Scientist: The binder covers a surface of strands, loops and a helical stretch on a bacterial molybdopterin oxidoreductase. The target sequence, possibly a single domain, is: MEKEMICIVCPVGCHISVNTETYEVKGNSCPRGEVYGKEELTAPKRVVTSTVKIKNALDKRCPVKTEKSIPKELNFKLMDELKNIELIAPVKRGDIVIKNVFNTGVDVVVTKDM

The starting 71-residue minibinder is: GRERLFRLFEEAARELGMDASEAIKELKESDGSDSELIGGLIYYLFNNAKDDEQEERIYKAEKELWRKVFN

Folding the sequences together gives this model.
């Protein structure tokens, strides 16, 4: 049970493998690669891109994203929250749709002027 | 990789009964993360949905694409 990934913490870009049962990391050139591998298995994060409903625009939906990655387990919770949001045009890229979503320190923002 | 992503896009559109061939072609040519490309497809599908039932199916397809791509 090994999961392979590329460590992104430095320019070396080590191809590392992580044992999914023991969390042993192999292939890292430094201690930071070990931490990265364990964290990707235990606390993965994703930037979420999706849409919300919008009024007074040519299109029915407005694209949005999290400004930074958020814990992966929050992705579907966020999609459920976005289903209940309706914006009113005009909106600008960067407008905050949700401030500090789920207390992550991350905002959800508009990605297109509409 | 990206070939699998676009096969998943084609499958999703087919299951919805929607023609997204031009949108998928454009997404193949764009610069974006897998997350952003999924968002682009879903944006197109919602804007072309014909009724509320199809919109609900698109919402479910969004979650399924996320599961398939990001586990």
């Amino acid at each position: 049970m090994e999961k392979e990934m590329i460590c992104i913490v430095c320019p070396v870009g080590c191809h590392i493998s992580v044992n999914t049962e023991t969390y042993e990391v192999k292939g890292n050139s430094c201690p930071r690669g070990e931490v990265y591998g364990k964290e990707e298995l235990t606390a993965p994060k994703r930037v979420v891109t999706s849409t919300v409903k919008i009024k007074n625009a040519l299109d029915k939906r407005c694209p949005v994203k999290t400004e930074k990655s958020i814990p992966k387990e929050l992705n579907f919770k966020l999609m459920d929250e976005l289903k209940n949001i309706e914006l009113i045009a005009p909106v600008k890229r960067g407008d905050i749709v949700i401030k500090n979503v789920f207390n992550t320190g991350v905002d959800v923002v508009v990605t297109k002027d509409m | 990789g990206r070939e699998r992503l676009f096969r998943l896009f084609e499958e999703a559109a087919r299951e919805l009964g929607m023609d997204a061939s031009e949108a998928i072609k454009e997404l193949k040519e764009s610069d974006g993360s897998d997350s952003e490309l999924i968002g682009g497809l879903i944006y197109y599908l919602f804007n072309n949905a014909k009724d509320d039932e199809q919109e609900e199916r698109i919402y479910k397809a969004e979650k399924e694409l996320w599961r398939k791509v990001f586990n």

Colleague: Binder helix 3 lies across target T49, T51 and P63, while helix 4 runs along target F76, M79 and K83. Every structure and binding change here is computed, not measured.

Scientist: Each step edits the current lead, the best design so far. Do S35E, Y43F and E62Q together improve predicted affinity over the start?

Colleague: Yes, predicted affinity improves, and this becomes the current lead. Binder E35 trades serine's side-chain hydrogen bonds to target V47 and T49 for packing and a salt bridge to the positive target R46. Binder F43 still rests against target T51 and P63 but loses tyrosine's hydrogen bonds to target D59 and K112. Binder Q62 keeps glutamate's contacts with target S50 and M79, and binder G39 gains a backbone hydrogen bond to target T49. No single edit can take the credit.

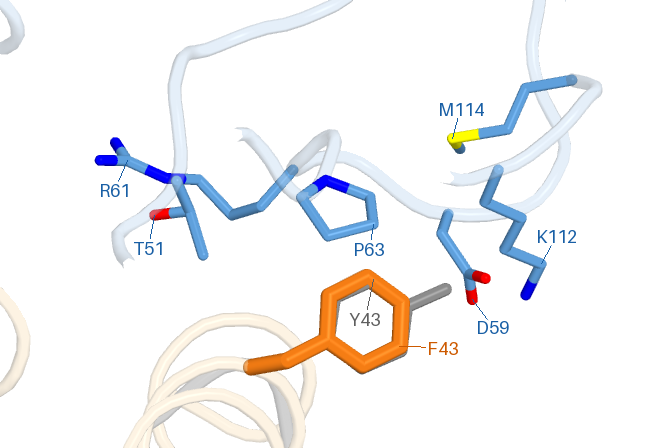
Y43F, with the old side chain gray, the new one orange, and target residues including T51, D59 and P63 blue. Here and below, any dashes link polar atoms that lie close in one sampled model; the discussion ignores those that don't recur across predictions.

Scientist: Could G40E boost modelled binding?

Colleague: No, predicted binding stays about level, so the current lead stands. Neither glycine nor glutamate at this helix 3 position makes lasting contact with the target.

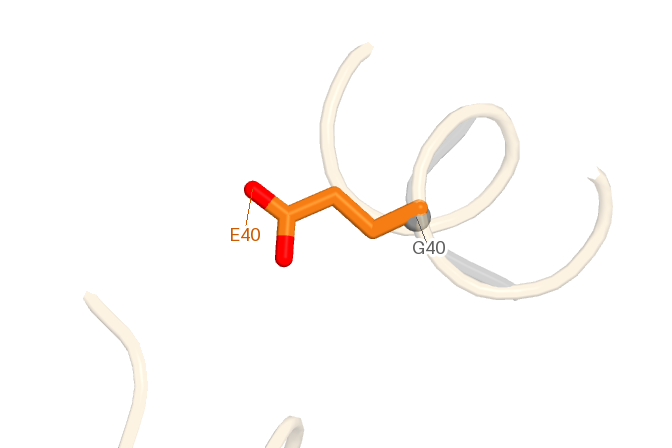
G40E, with the old binder laid onto the new pose and no target residue close enough to draw.

Scientist: Is weaker binding predicted for E36D, F46A and Y59D?

Colleague: Yes, far weaker binding is predicted. In helix 3, binder E36 grazes target T49 and binder F46 leans on target R61. In helix 4, binder Y59 lies against target M79, D80 and K83, hydrogen bonding to D80. The variant cannot be placed reliably, so its contacts are unknown, though an aspartate near target D80 might be repelled.

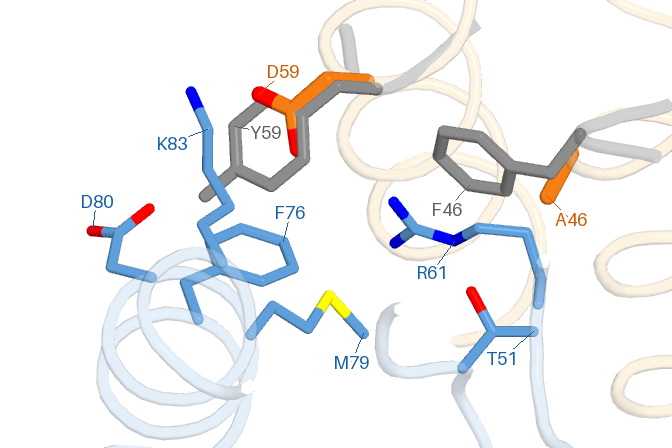
Y59D and F46A laid onto the earlier pose, near target R61, M79, D80 and K83.

Scientist: I'm deciding whether to order the Y44F, F46A, Y59D variant. Is it expected to bind better or worse than the current lead?

Colleague: Far worse, by prediction, again without a dependable pose. Binder Y44 in helix 3 has no stable target contact to lose. Suspicion falls on F46A and Y59D, shared with the previous step, but these variants cannot separate them.

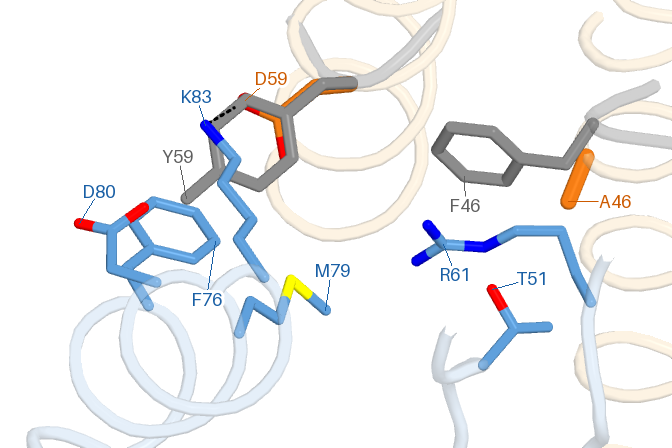
Y59D and F46A beside target T51, R61, D80 and K83.

Scientist: Is E3R predicted to out-bind the current lead?

Colleague: Yes, it is, and the edit is carried forward. It reverses a charge in binder helix 1, but neither residue steadily touches the target, so the contacts don't explain the gain.

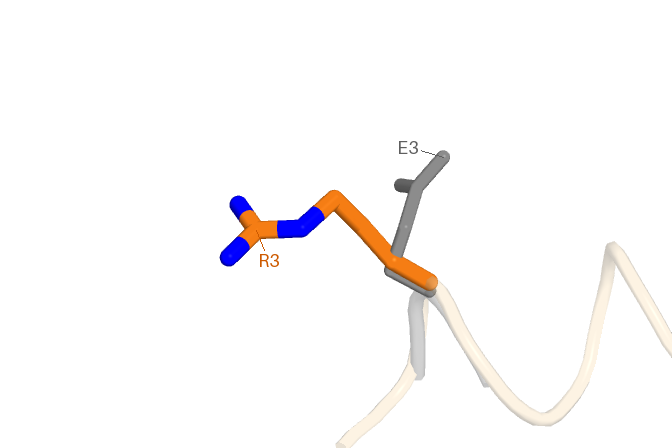
E3R, with no target residue close enough to draw.

Scientist: Do F43L, N47M and Q62K improve predicted affinity?

Colleague: No, computed affinity drops sharply, and the pose is uncertain. Leucine removes the ring lying on target T51 and P63. Methionine cannot reproduce the hydrogen bonds from binder N47, in helix 3, to the backbone of target K60 and R61. Lysine puts a positive charge where glutamine meets target S50 and M79. Any of these could contribute.

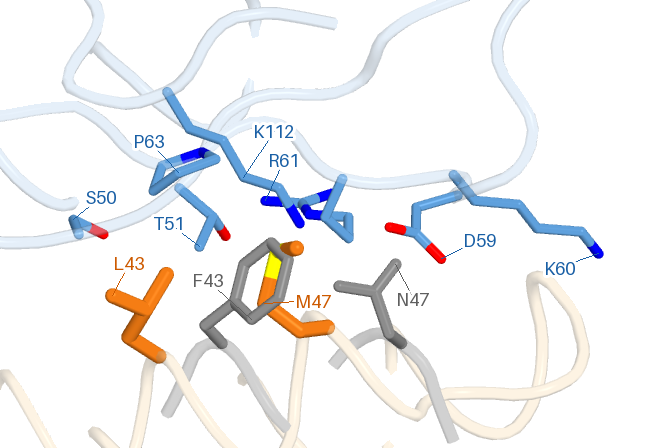
F43L and N47M near target T51, K60, R61 and P63.

Scientist: Could K28R, F46A and D51S boost computed binding?

Colleague: Yes, modelled binding rises, and all three join the current lead. Binder positions 28, in helix 2, and 51, in a loop, have no lasting target contact before or after. Binder A46 still touches target R61. Binder E55 switches its salt bridge from target R61 to K60, binder F43 gains contact with target K112, and binder Y59 picks up target M79 while losing a hydrogen bond to target R61. The credit can't be divided, but alanine is tolerated here, which points to Y59D in the earlier losses.

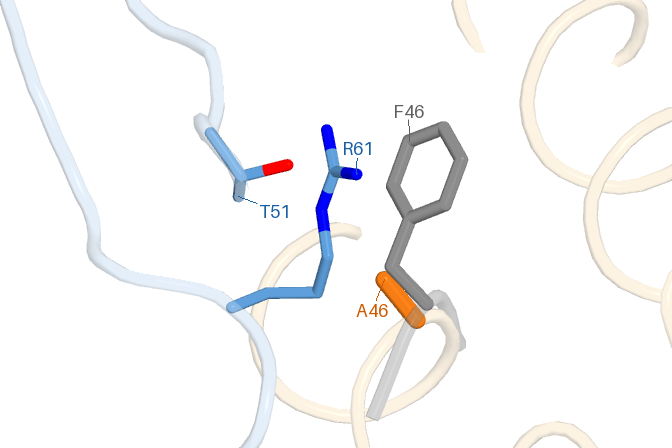
F46A beside target T51 and R61.

Scientist: Would E35D, N47D and R67Y be expected to weaken binding?

Colleague: Yes, much weaker binding is expected, with no trustworthy pose. A shorter acid at binder position 35 may not reach target R46, and N47D brings negative charge near target D59. R67Y alters a helix 4 contact with target F76. Their separate effects are unresolved.

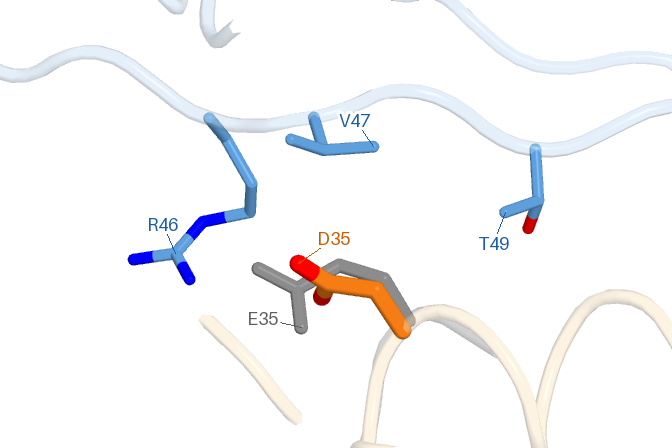
E35D laid onto the earlier pose, near target R46, V47 and T49.

Scientist: I'm considering ordering W66V. Is it predicted to bind better or worse?

Colleague: Worse; predicted binding drops steeply. Binder W66 in helix 4 spans target R46, V47, V48, F76 and M79, whereas valine reaches only F76. Binder K63 gains contact with target M79, but that apparently cannot replace a broad ring covering this largely hydrophobic patch.

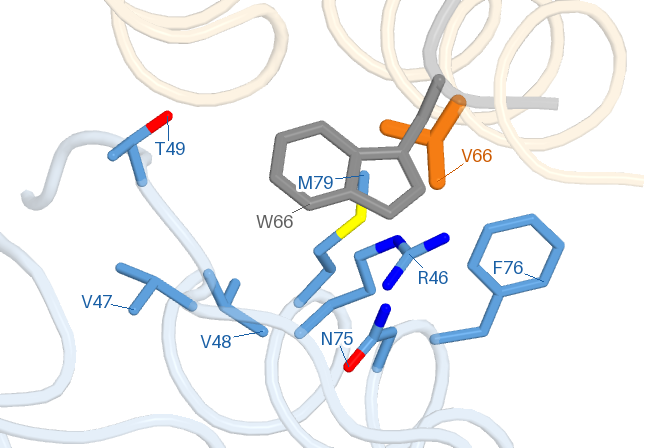
W66V among target R46, V47, V48, F76 and M79.

Scientist: Can Y59E be expected to out-bind the current lead?

Colleague: No, it falls far short in the prediction and has no reliable pose. This step isolates binder Y59. Glutamate probably sacrifices the ring's packing along target M79, D80 and K83, and confronts D80 with a like charge instead of a hydrogen bond donor.

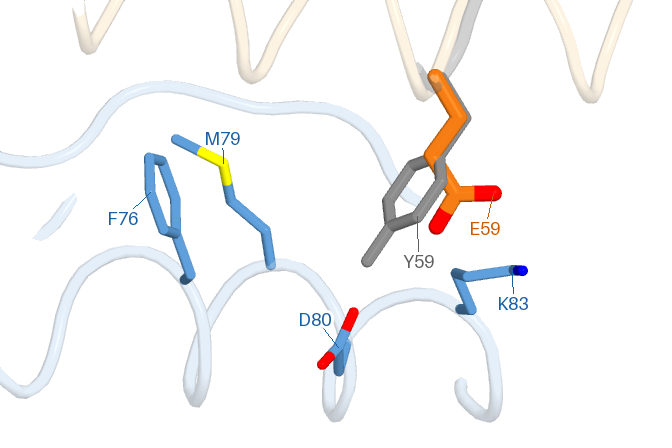
Y59E laid onto the earlier pose, near target F76, M79, D80 and K83.

Scientist: Does computed affinity improve with F43Q, Y59R and F70D?

Colleague: No, predicted affinity falls heavily, and the binder's placement is unclear. Three aromatic contacts go at once, including binder F70 in helix 4, which rests on target R46. Arginine might seem suited to target D80, but this combination cannot test that.

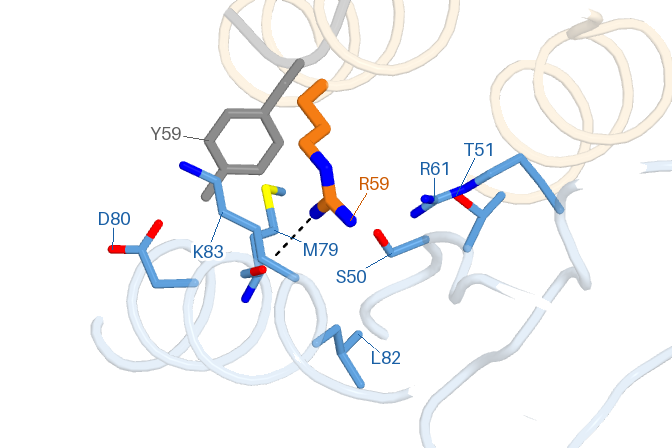
Y59R near target M79, D80 and K83.

Scientist: Could G39D boost modelled binding?

Colleague: No, it is predicted to reduce binding greatly. Binder G39 in helix 3 makes a backbone hydrogen bond to target T49. Aspartate instead presses against T49 and bonds to the backbone of target S50, while binder E35 and F43 lose packing on target R46 and K112, respectively. Glycine plausibly allows a close approach that this side chain disturbs.

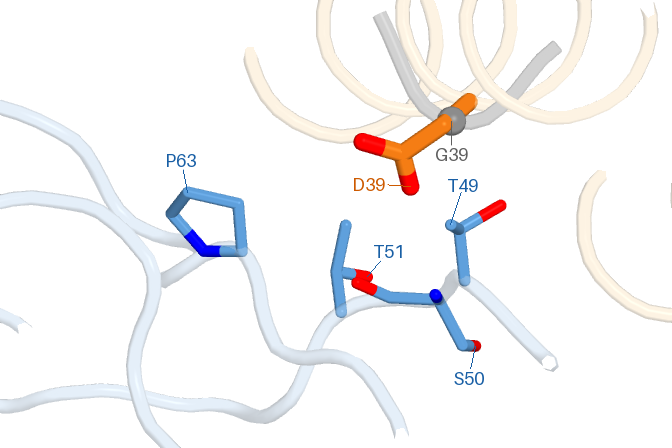
G39D beside target T49, S50, T51 and P63.

Scientist: Would the F43K, A49D, F70Y variant be expected to bind less well?

Colleague: Yes, far weaker binding is expected, and no pose is convincing. Lysine replaces the ring on target T51, P63 and K112, and might be repelled by K112. Binder A49, in a loop, and F70 hydrogen bond through their backbones to target K60 and K72, respectively, and those edits could matter too.

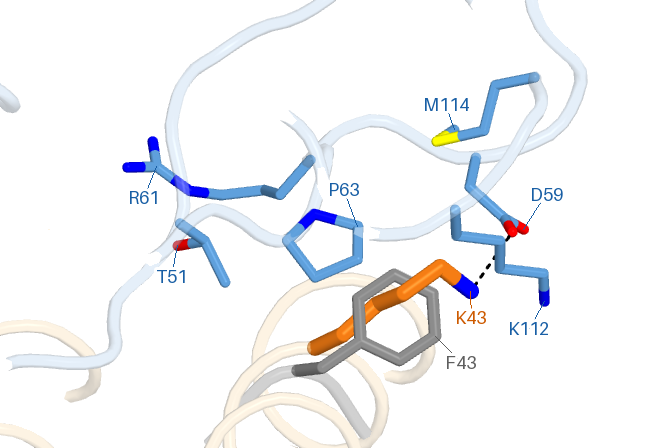
F43K near target T51, P63 and K112.

Scientist: Before I order the E35D, F43L, K63Y variant, is it predicted to bind better or worse?

Colleague: Much worse, as computed, with its position unresolved. Besides shortening the acid that pairs with target R46 and removing binder F43's ring, it gives up the salt bridge from binder K63, in helix 4, to target D80. Blame can't be assigned to one edit.

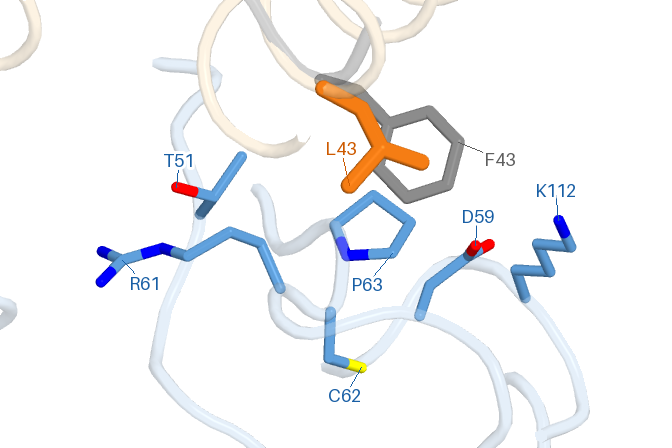
F43L near target T51, P63 and K112.

Scientist: Can the F43D, N47Y, R67F variant be expected to out-bind the current lead?

Colleague: No, it is predicted to fall far short, with no credible pose. Aspartate seems poorly suited to covering target P63, and tyrosine may be too bulky where asparagine meets the target backbone. Whether phenylalanine suits target F76 is hidden by the other edits.

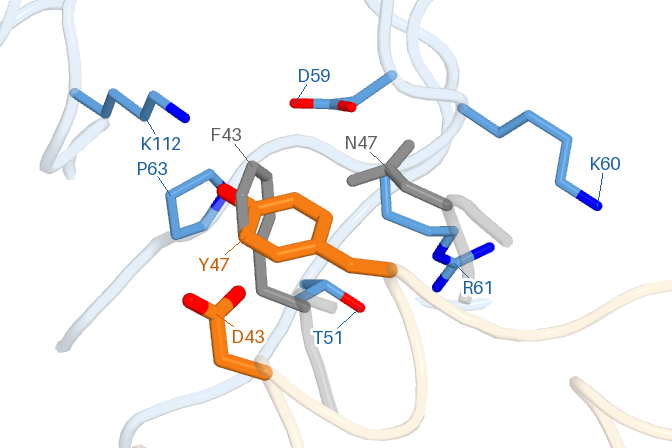
N47Y and F43D near target T51, K60, R61 and P63.

Scientist: Do I38Y, E56G and Y59I improve predicted affinity?

Colleague: No, modelled affinity drops sharply, and the new contacts are uncertain. I38Y enlarges a helix 3 residue that only brushes target T49. E56G removes a salt bridge to target K83 and may loosen helix 4. Isoleucine lacks tyrosine's ring and its hydroxyl for bonding to target D80. Each is a possible cause.

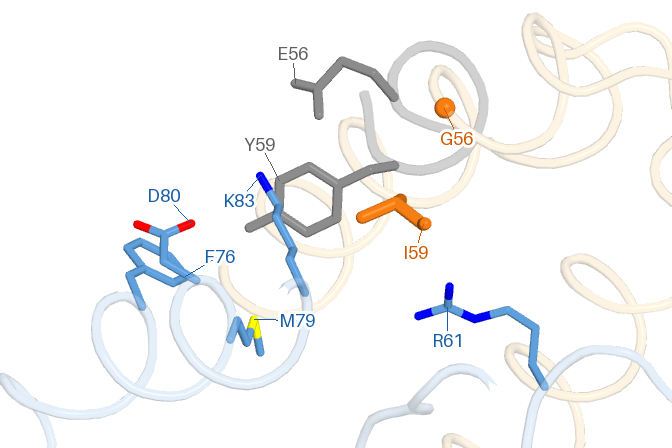
Y59I and E56G near target M79, D80 and K83.

Scientist: Could N47D alone boost computed binding?

Colleague: No, expected binding is greatly reduced, and the pose becomes unreliable. Binder N47 lies against target D59 and R61 and hydrogen bonds to the backbone of target K60 and R61. Aspartate is similar in size, so the likely trouble is chemical: it loses the amide's hydrogen bond donor and adds negative charge beside target D59.

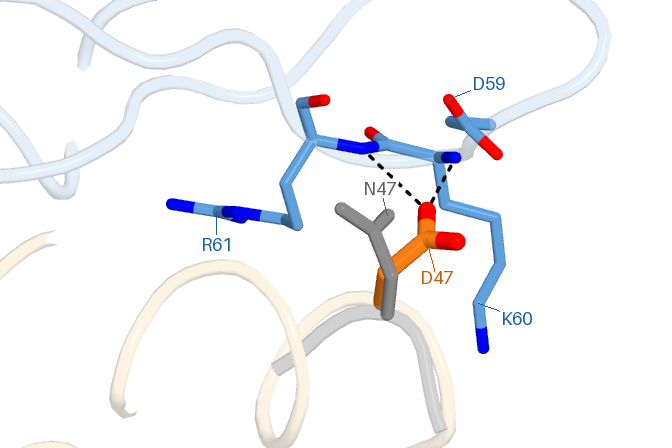
N47D beside target D59, K60 and R61.

Scientist: Is weaker binding expected from F70W?

Colleague: Yes, much weaker binding is predicted. Tryptophan touches target R46, K72 and N75, but the backbone hydrogen bond to K72 disappears. Binder E35 and W66 also lose packing against target R46, and binder Q62 loses its bond to the backbone of target T49. The larger ring seems to unsettle neighboring contacts.

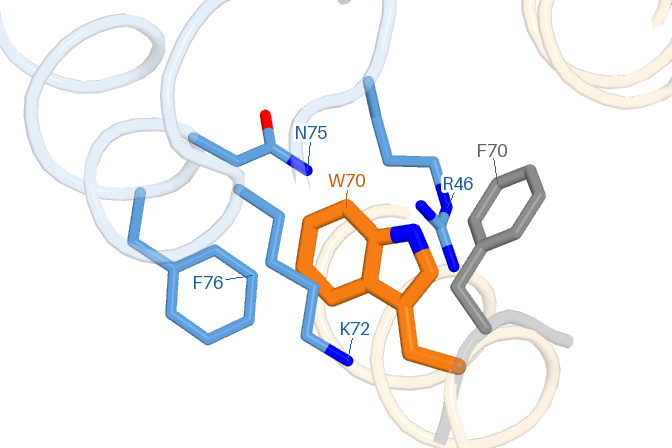
F70W near target R46, K72, N75 and F76.

Scientist: Which design is best overall?

Colleague: The one carrying E3R, K28R, S35E, Y43F, F46A, D51S and E62Q. It has a confidently modelled interface and is predicted to bind far better than the start: GRRRLFRLFEEAARELGMDASEAIKELRESDGSDEELIGGLIFYLANNAKSDEQEERIYKAQKELWRKVFN

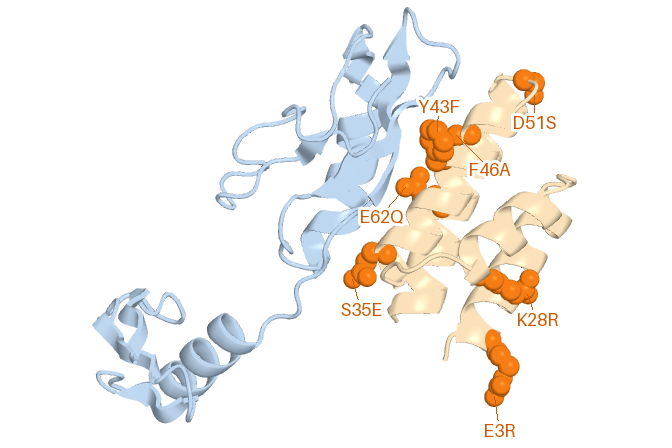
The final complex, with the target pale blue, the binder pale orange, and side chains that differ from the start as orange spheres.

Scientist: What does this target want from a binder?

Colleague: Single edits give the clearest evidence. In binder helix 3, the predictions favor tiny G39 against target T49 and the neutral amide of N47 against the target's K60 and R61 backbone. In helix 4, they favor Y59, a ring with a hydrogen bond donor, beside target D80, broad W66 over target V48, F76 and M79, and the modest ring of F70 on target R46.

Combined edits suggest, less firmly, keeping binder F43 aromatic over target T51 and P63, and binder Q62 polar beside target S50. They also support keeping the salt bridges from binder E35, E56 and K63 to target R46, K83 and D80, respectively. Binder position 46 can be small.

The predictions argue against acids at binder positions 39, 47 and 59, shrinking W66, or enlarging F70. Extra contacts from a bigger side chain may not repay the neighboring contacts it disrupts.